Side-chain replacements in a minibinder against a sodium:proton antiporter

The target is a sodium:proton antiporter from Actinomycetes, or possibly one domain of it: MIPNPLRIGVYAGWLAGEVIRGALRIGVDVITPDLRMSPAIVALPLHCETDLEISTMASSITITPGTITLGIAPRTGDSPPTLYVHALYGQDRDSLIEELREMERRLLVMTRGRRAGERAMEGEPA

The starting design is a minibinder of 75 residues: NYIKKMLKKHIKEFLITSEEDINRLKAIVKKADDDGDDEDEKYMIKVFIKIFKKLKKLMYFFLIKNLKILDKLNQ

Co-folded model of the target and the binder:
């Protein structure tokens, strides 16, 4: 199902807010003496199914300050589509993955609608 | 100096990967045209591309501002 323009606007607005929030986080680290940056690469299996959803998710990660999608592994047999993400703030891997899954939830709500998108996020990626 | 090095590397990677991301989305549009998908699907993909181009400019603007702040702090 192709999302309507309103859903795209809601997602874009949220994403723009994340860009601003991430920029502020980097800005705070620039002016403080603390070393909070802890680069890491994580594998993120996706609930996304279509090329559009996967590509949009990868693009959203890259556009968000502090994270960059380094690679996309397409679905193979039993393995879900998987993104390899370089994060500047990778010390807390569980928190990073939670943030990225919230992004994926909002993406799937945009592409599939609230009910279908939230249902798609249930359980482990397959 | 460590933070400046990390930020410069991040900006470089961002510029390269964001351009690759835009090209990937354009390829999806071309495949949709070749497959004869309906006009609503193509329109929505084109809207996605426009949004990401605008967000790329916003992200770049903030990254450059942070780099300028670092340059001032090195004085």
């Amino acid at each position: 199902m192709i999302p309507n323009p309103l859903r795209i606007g809601v997602y874009a607005g949220w994403l723009a807010g994340e860009v601003i929030r991430g920029a502020l986080r980097i800005g705070v680290d620039v002016i403080t003496p603390d070393l909070r940056m802890s680069p890491a690469i994580v594998a993120l299996p996706l609930h996304c199914e279509t090329d559009l959803e996967i590509s949009t998710m990868a693009s959203s990660i890259t556009i968000t300050p502090g994270t960059i999608t380094l690679g996309i592994a397409p679905r193979t047999g039993d393995s879900p589509p998987t993104l390899y993400v370089h994060a500047l703030y990778g010390q807390d891997r569980d928190s990073l993955i939670e943030e990225l899954r919230e992004m994926e939830r909002r993406l799937l709500v945009m592409t599939r609608g609230r009910r279908a998108g939230e249902r798609a996020m249930e359980g482990e990626p397959a | 100096n460590y933070i400046k090095k990390m930020l410069k590397k991040h900006i470089k990677e961002f510029l390269i990967t964001s351009e690759e991301d835009i090209n990937r989305l354009k390829a999806i549009v071309k495949k949709a045209d070749d497959d004869g998908d309906d006009e609503d699907e193509k329109y929505m993909i084109k809207v996605f591309i426009k949004i990401f181009k605008k967000l790329k400019k916003l992200m770049y603007f903030f990254l450059i501002k942070n780099l300028k702040i670092l340059d001032k702090l090195n004085q």

The site is mostly helical. One stretch of the target offers a long hydrophobic strip, from I8 through L15, V19 and I26 to V30, and leads into a loop carrying T32, D34, L35 and M37. Another stretch mixes the nonpolar L52 and I63 with the polar S55, S59 and T62, then turns through P65 and G66 into a short strand. The binder lays two helices across this surface, the first reaching the loops and the strand, the second mainly following the hydrophobic strip.

All the structures and binding outcomes here come from computation, and none has been measured. Each step makes one or two replacements in the running best and is compared with it.

Step 1 makes the replacement L55P in the binder's second helix, and the variant ranks far worse. L55 sits among the target's L15, A16 and I63, bridging the two helical stretches of the site. With proline there, the binder cannot be placed reliably on the target. Proline lacks the backbone NH that a helix needs for hydrogen bonding, so it probably distorts the helix as well as removing a well-placed hydrophobic side chain.

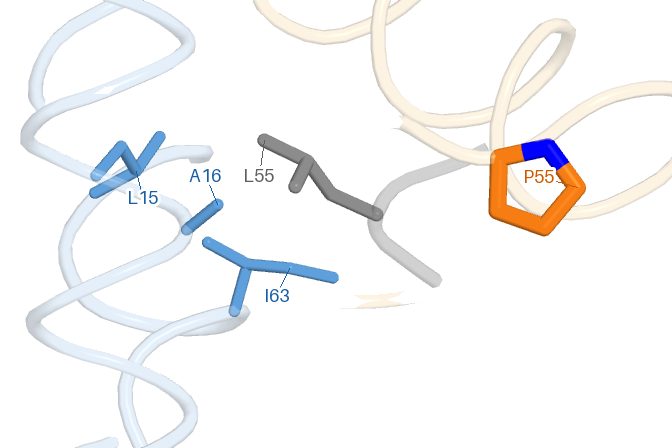
L55P, laid onto the earlier design's pose, with the old side chain in gray, the new one in orange and the target's L15, A16 and I63 in blue. These views use one predicted model apiece and draw its polar contacts as dashes; the text follows the consensus of the predictions, so the two can differ.

Step 2 combines I28H in the first helix with M59F in the second, and the pair is predicted to be harmful. H28 keeps the isoleucine's contact with the target's D51 and adds a hydrogen bond to S55. F59 still meets the target's I63 and P65 but loses the methionine's reach to V19. A rigid ring may fit here less well than a flexible chain, though either replacement could be responsible.

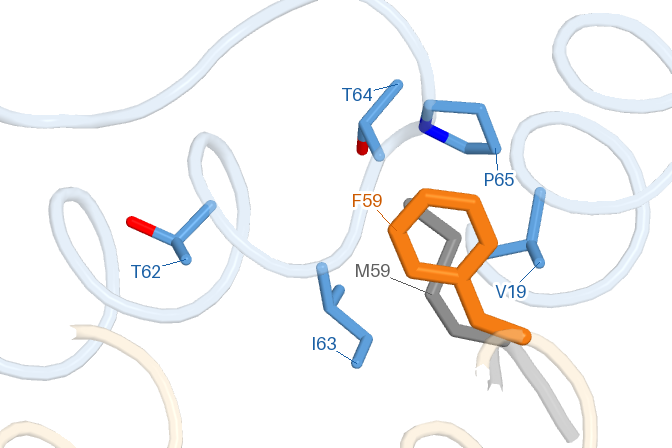
M59F beside the target's V19, I63 and P65.

Step 3 tries I28A alone, and it is predicted to be harmless. The alanine touches the target's L52 where isoleucine touched D51, and contacts along the binder's second helix are both gained and lost. Position 28 does not seem to need a large side chain. A tie does not displace the running best, so the replacement is not kept.

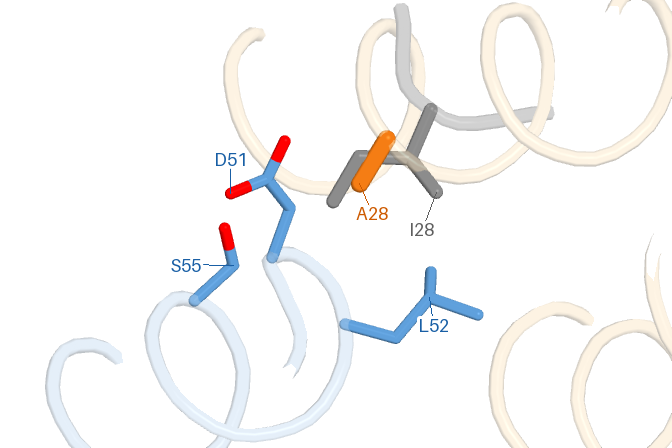
I28A with the target's D51, L52 and S55.

Step 4 pairs S18R with K31H, both in the first helix, and the variant ranks worse. Neither original residue does much at the interface: S18 only grazes the target's T62, and K31 has no consistent partner on the target. The variant's placement is too uncertain for new contacts to be read. Arginine may be too bulky for the space beside T62, but its effect cannot be separated from that of K31H.

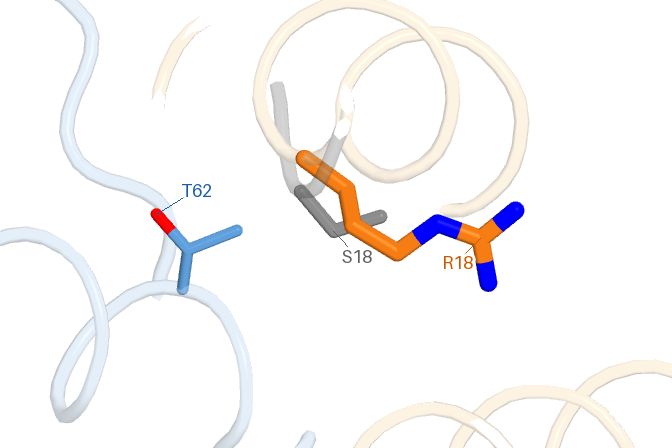
S18R next to the target's T62.

Step 5 makes I45L in the second helix, and the design ranks about the same. Leucine keeps the contact with the target's L52 and also reaches I2. The two side chains are alike in size and hydrophobicity, and the added contact brings no evident benefit.

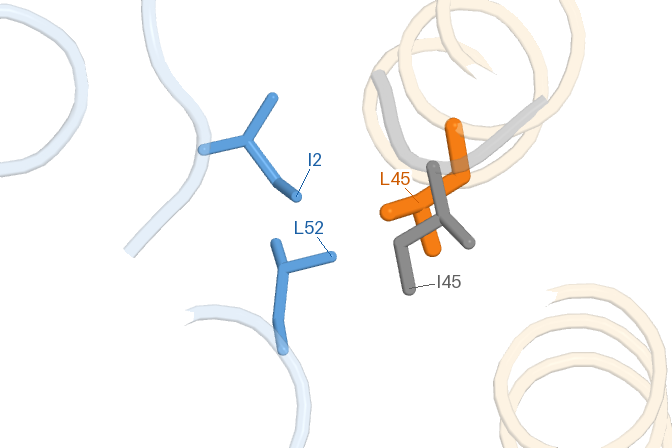
I45L with the target's I2 and L52.

Step 6 joins F14W in the first helix with I45M, and predicted binding is essentially unchanged. Like phenylalanine, W14 lies against the target's T62 and I63, and it adds a hydrogen bond to the T62 backbone. M45 stays on the target's L52. Meanwhile the binder's H10 and E13 lose their hydrogen bonds to the target's G66 and H86, so gains and losses may cancel. The starting design is still the running best.

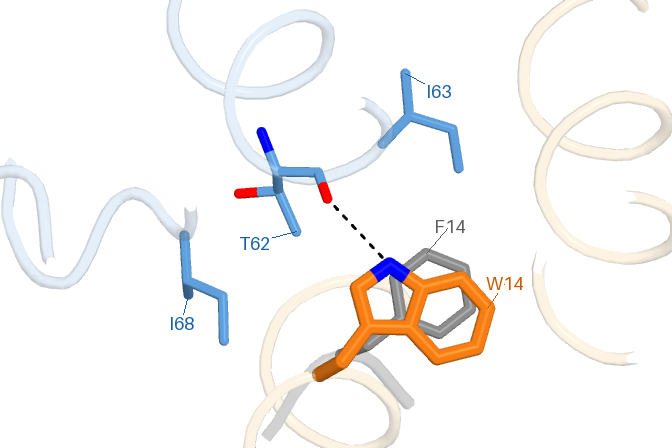
F14W near the target's T62, I63 and I68.

Step 7 makes I3K near the beginning of the first helix, and the variant is predicted to bind far better. Isoleucine offers only a hydrophobic contact with the target's V30. Lysine forms a salt bridge with the target's D29, hydrogen bonds to the backbone of D29, T32 and D34, and rests against L35.

Here a target helix gives way to a loop, and such places often leave backbone carbonyl oxygens without partners. Lysine's long chain can deliver a positively charged hydrogen bond donor to them, which is the likely source of the gain. It comes despite some losses elsewhere, including the contacts of the binder's L58 and M59 with the target's V19. I3K is carried forward in the new running best.

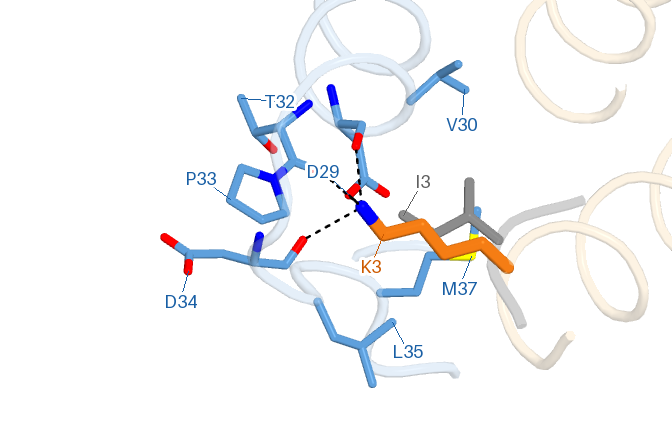
I3K with the target's D29, V30, T32, D34 and L35.

Step 8 changes the neighboring residue with Y2F, which is predicted to be harmless. Either ring lies against the target's L35, suggesting that the tyrosine hydroxyl contributes little. The running best keeps Y2.

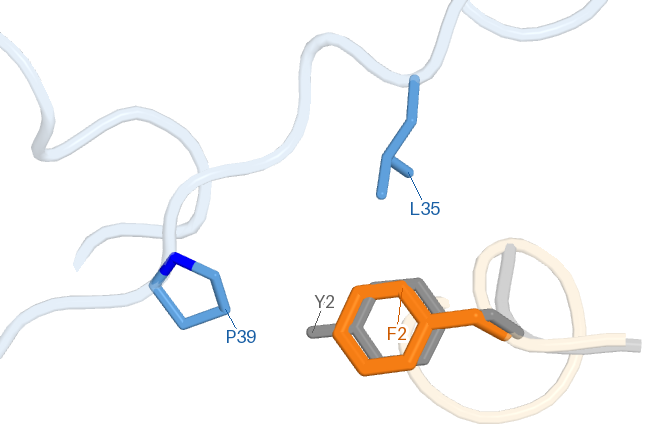
Y2F beside the target's L35 and P39.

Step 9 introduces L63M in the second helix, and it is predicted to be helpful. Leucine only brushes the target's I26, whereas the longer, unbranched methionine makes a fuller contact. The binder's L58 and M59 also regain the target's V19, although its N66 loses the target's V30. The helix plausibly settles more closely along the hydrophobic strip. L63M joins I3K in the running best.

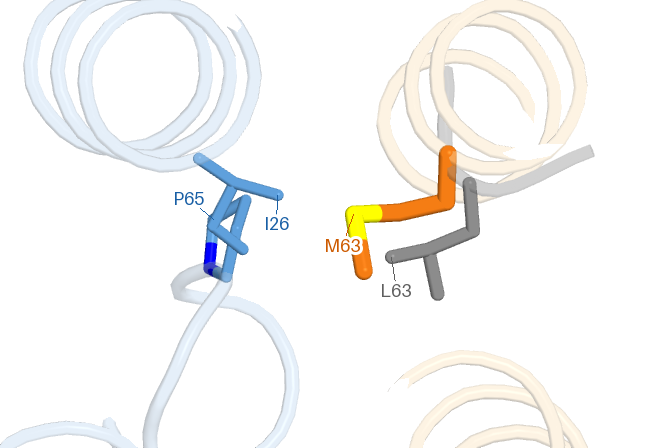
L63M with the target's I26 and P65.

Step 10 tries V47S in the second helix, and the ranking hardly moves. Valine and serine both make only glancing contact with the target's I8, while the binder's nearby M44 shifts from the target's P5 to L52. Position 47 appears peripheral enough to accept a small polar residue. The replacement is not kept.

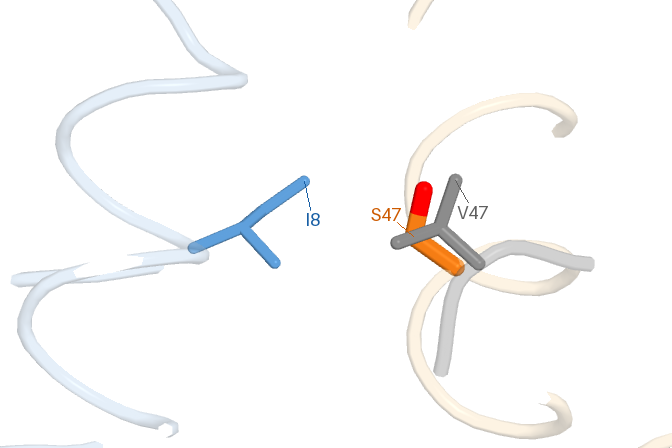
V47S near the target's I8.

Step 11 makes K3L and R24S together in the first helix, and the variant is predicted to bind worse. L3 finds hydrophobic contacts with the target's V30, L35 and M37, but cannot form lysine's salt bridge or hydrogen bonds. R24 lies against the target's S55 and I72, while the short serine scarcely reaches S55. Step 7 makes the missing lysine a likely cause, though the share due to R24S is unknown.

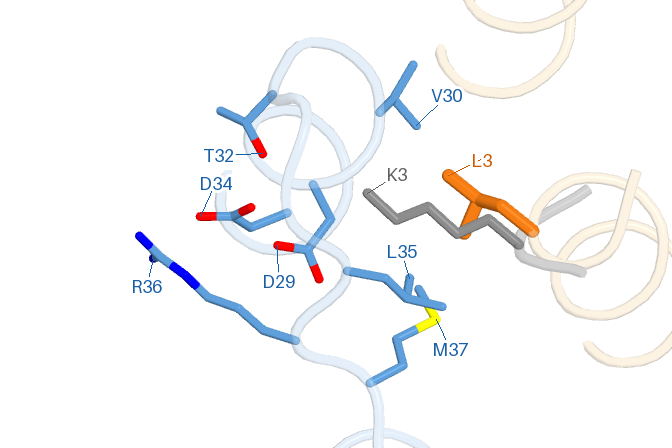
K3L with the target's D29, V30, L35 and M37.

Step 12 makes H10I in the first helix, and it is predicted to be very harmful. Histidine hydrogen bonds to the backbone of the target's G66 and nestles against G66, T67, I68 and L88. Isoleucine retains only L88. This turn and strand seem to suit a flat ring with a polar nitrogen, and a branched hydrocarbon supplies neither the shape nor the hydrogen bond. Since the same bond disappears in step 6 with no net penalty, the lost fit may matter at least as much.

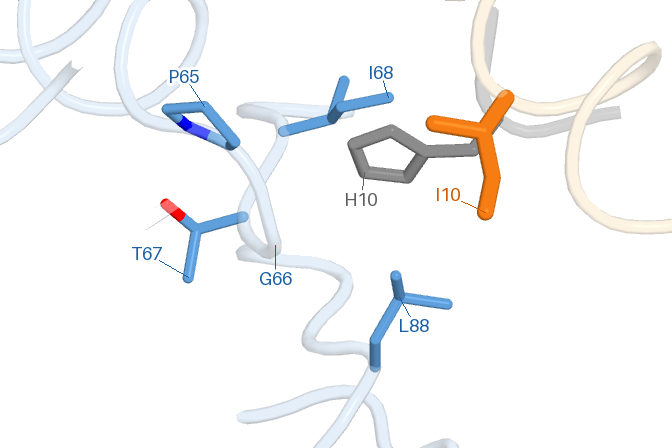
H10I beside the target's G66, T67, I68 and L88.

Step 13 tries F52Q in the second helix, and the variant ranks about level with the running best. Phenylalanine touches the target's L15, T56 and S59, and glutamine trades those contacts for a hydrogen bond to S59. The patch has both hydroxyl groups and nonpolar surface, which may be why it accepts either chemistry. F52 stays.

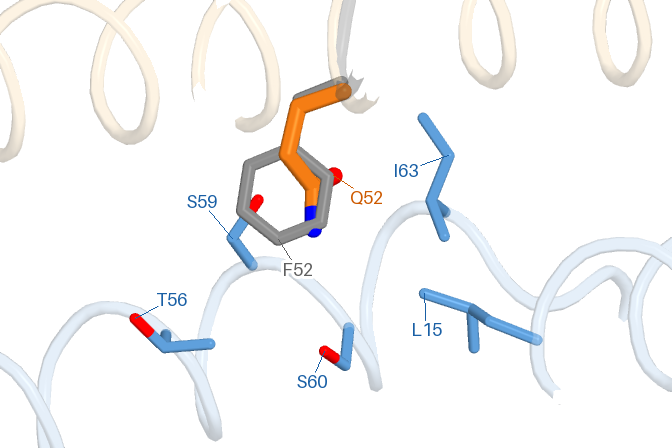
F52Q with the target's L15, T56 and S59.

Step 14 makes L70V toward the end of the second helix, and it is predicted to be harmless. The shorter valine still reaches the target's V30, so leucine's extra length looks unnecessary. The running best is unchanged.

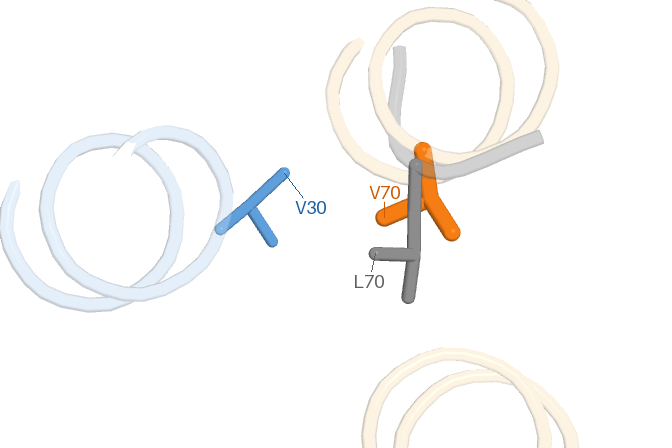
L70V next to the target's V30.

Step 15 restores the starting residue with K3I, and the design ranks far worse. Isoleucine touches the target's L35 and M37, but the salt bridge to D29 and the hydrogen bonds to the backbone of D29, T32 and D34 are gone. With no second replacement involved, this mirrors step 7 and supports the view that hydrophobic contact is a poor substitute for lysine's polar interactions here.

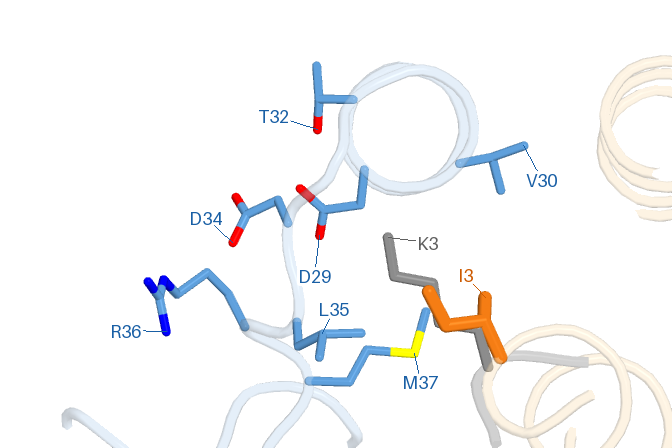
K3I with the target's D29, T32, D34, L35 and M37.

Step 16 combines F48L and M59A in the second helix, and the variant is predicted to bind better. Both new side chains are smaller and touch less of the target. L48 keeps M110 but gives up I8 and L52, and A59 keeps P65 but gives up V19. Elsewhere, the binder's L7 gains the target's I26, its K56 gains the target's I63, and its M63 moves from the target's I26 to P65.

The contacts at the replaced positions do not explain the gain. Less bulk may let the helices settle differently, but neither replacement can be credited alone. Both are carried into the running best.

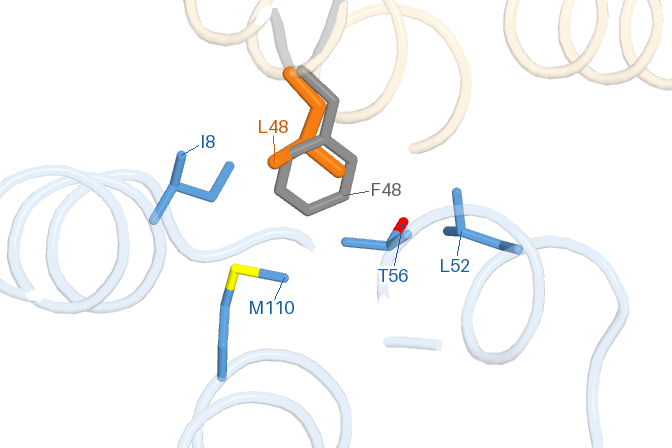
F48L among the target's I8, L52, T56 and M110.

Step 17 pairs L7M in the first helix with F52N in the second, and predicted binding stays about the same. M7 keeps the target's I26 and extends to V30 and M37. N52 exchanges the ring's contacts with the target's L15, T56, S59, S60 and I63 for a hydrogen bond to S59, much as glutamine does in step 13. This fits a tolerant position 52, although M7 could be offsetting a loss. Neither replacement is kept.

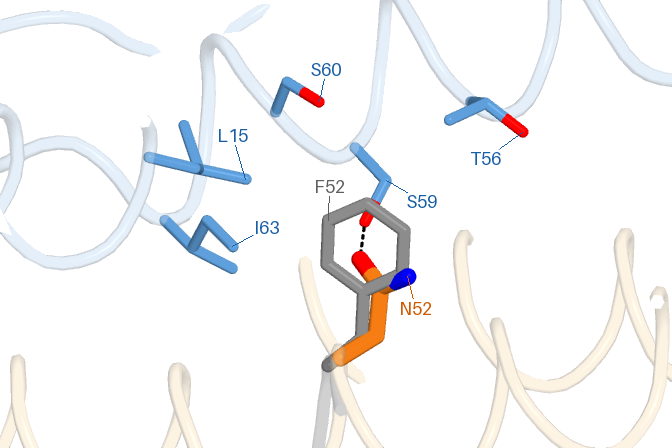
F52N with the target's L15, T56, S59, S60 and I63.

The best design overall is the one from step 16, carrying I3K, F48L, M59A and L63M. It ranks far better than the start, and its interface is predicted with confidence.

Its sequence is: NYKKKMLKKHIKEFLITSEEDINRLKAIVKKADDDGDDEDEKYMIKVLIKIFKKLKKLAYFFMIKNLKILDKLNQ

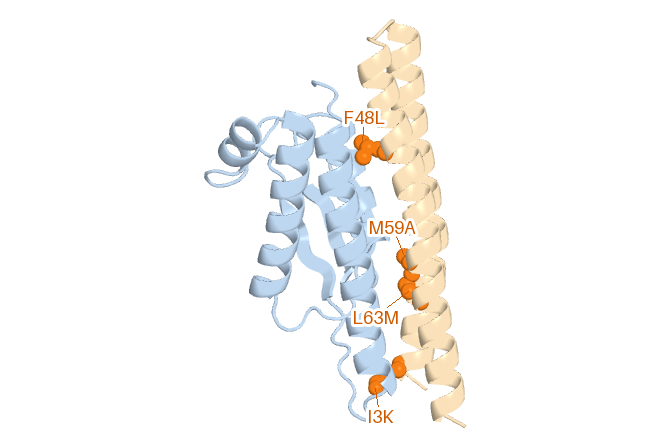
The whole final complex, with the target in pale blue, the binder in pale orange and the side chains that differ from the start as orange spheres.

Against this target, the predictions most clearly favor two polar anchors on the binder's first helix. Position 3 does best with lysine, whose charged tip reaches the target's D29 and the backbone of the adjoining loop. Position 10 favors histidine, fitted against the target from G66 to I68. Isoleucine at either position carries a large predicted penalty.

On the second helix, the predictions favor an unbroken helix with a largely hydrophobic face, including leucine at 55 against the target's L15, A16 and I63, and methionine at 63 near the target's I26 and P65. More bulk is not always an advantage, since leucine at 48 and alanine at 59 together outrank the larger originals. There is latitude elsewhere in the binder: either aromatic residue tried at 2 or 14, alanine at 28, leucine or methionine at 45, serine at 47, a ring or an amide at 52, and valine at 70.

The predictions argue most strongly against trading either polar anchor for an aliphatic side chain and against proline at 55. They also disfavor the pairs I28H with M59F and S18R with K31H, without showing which member of each is responsible.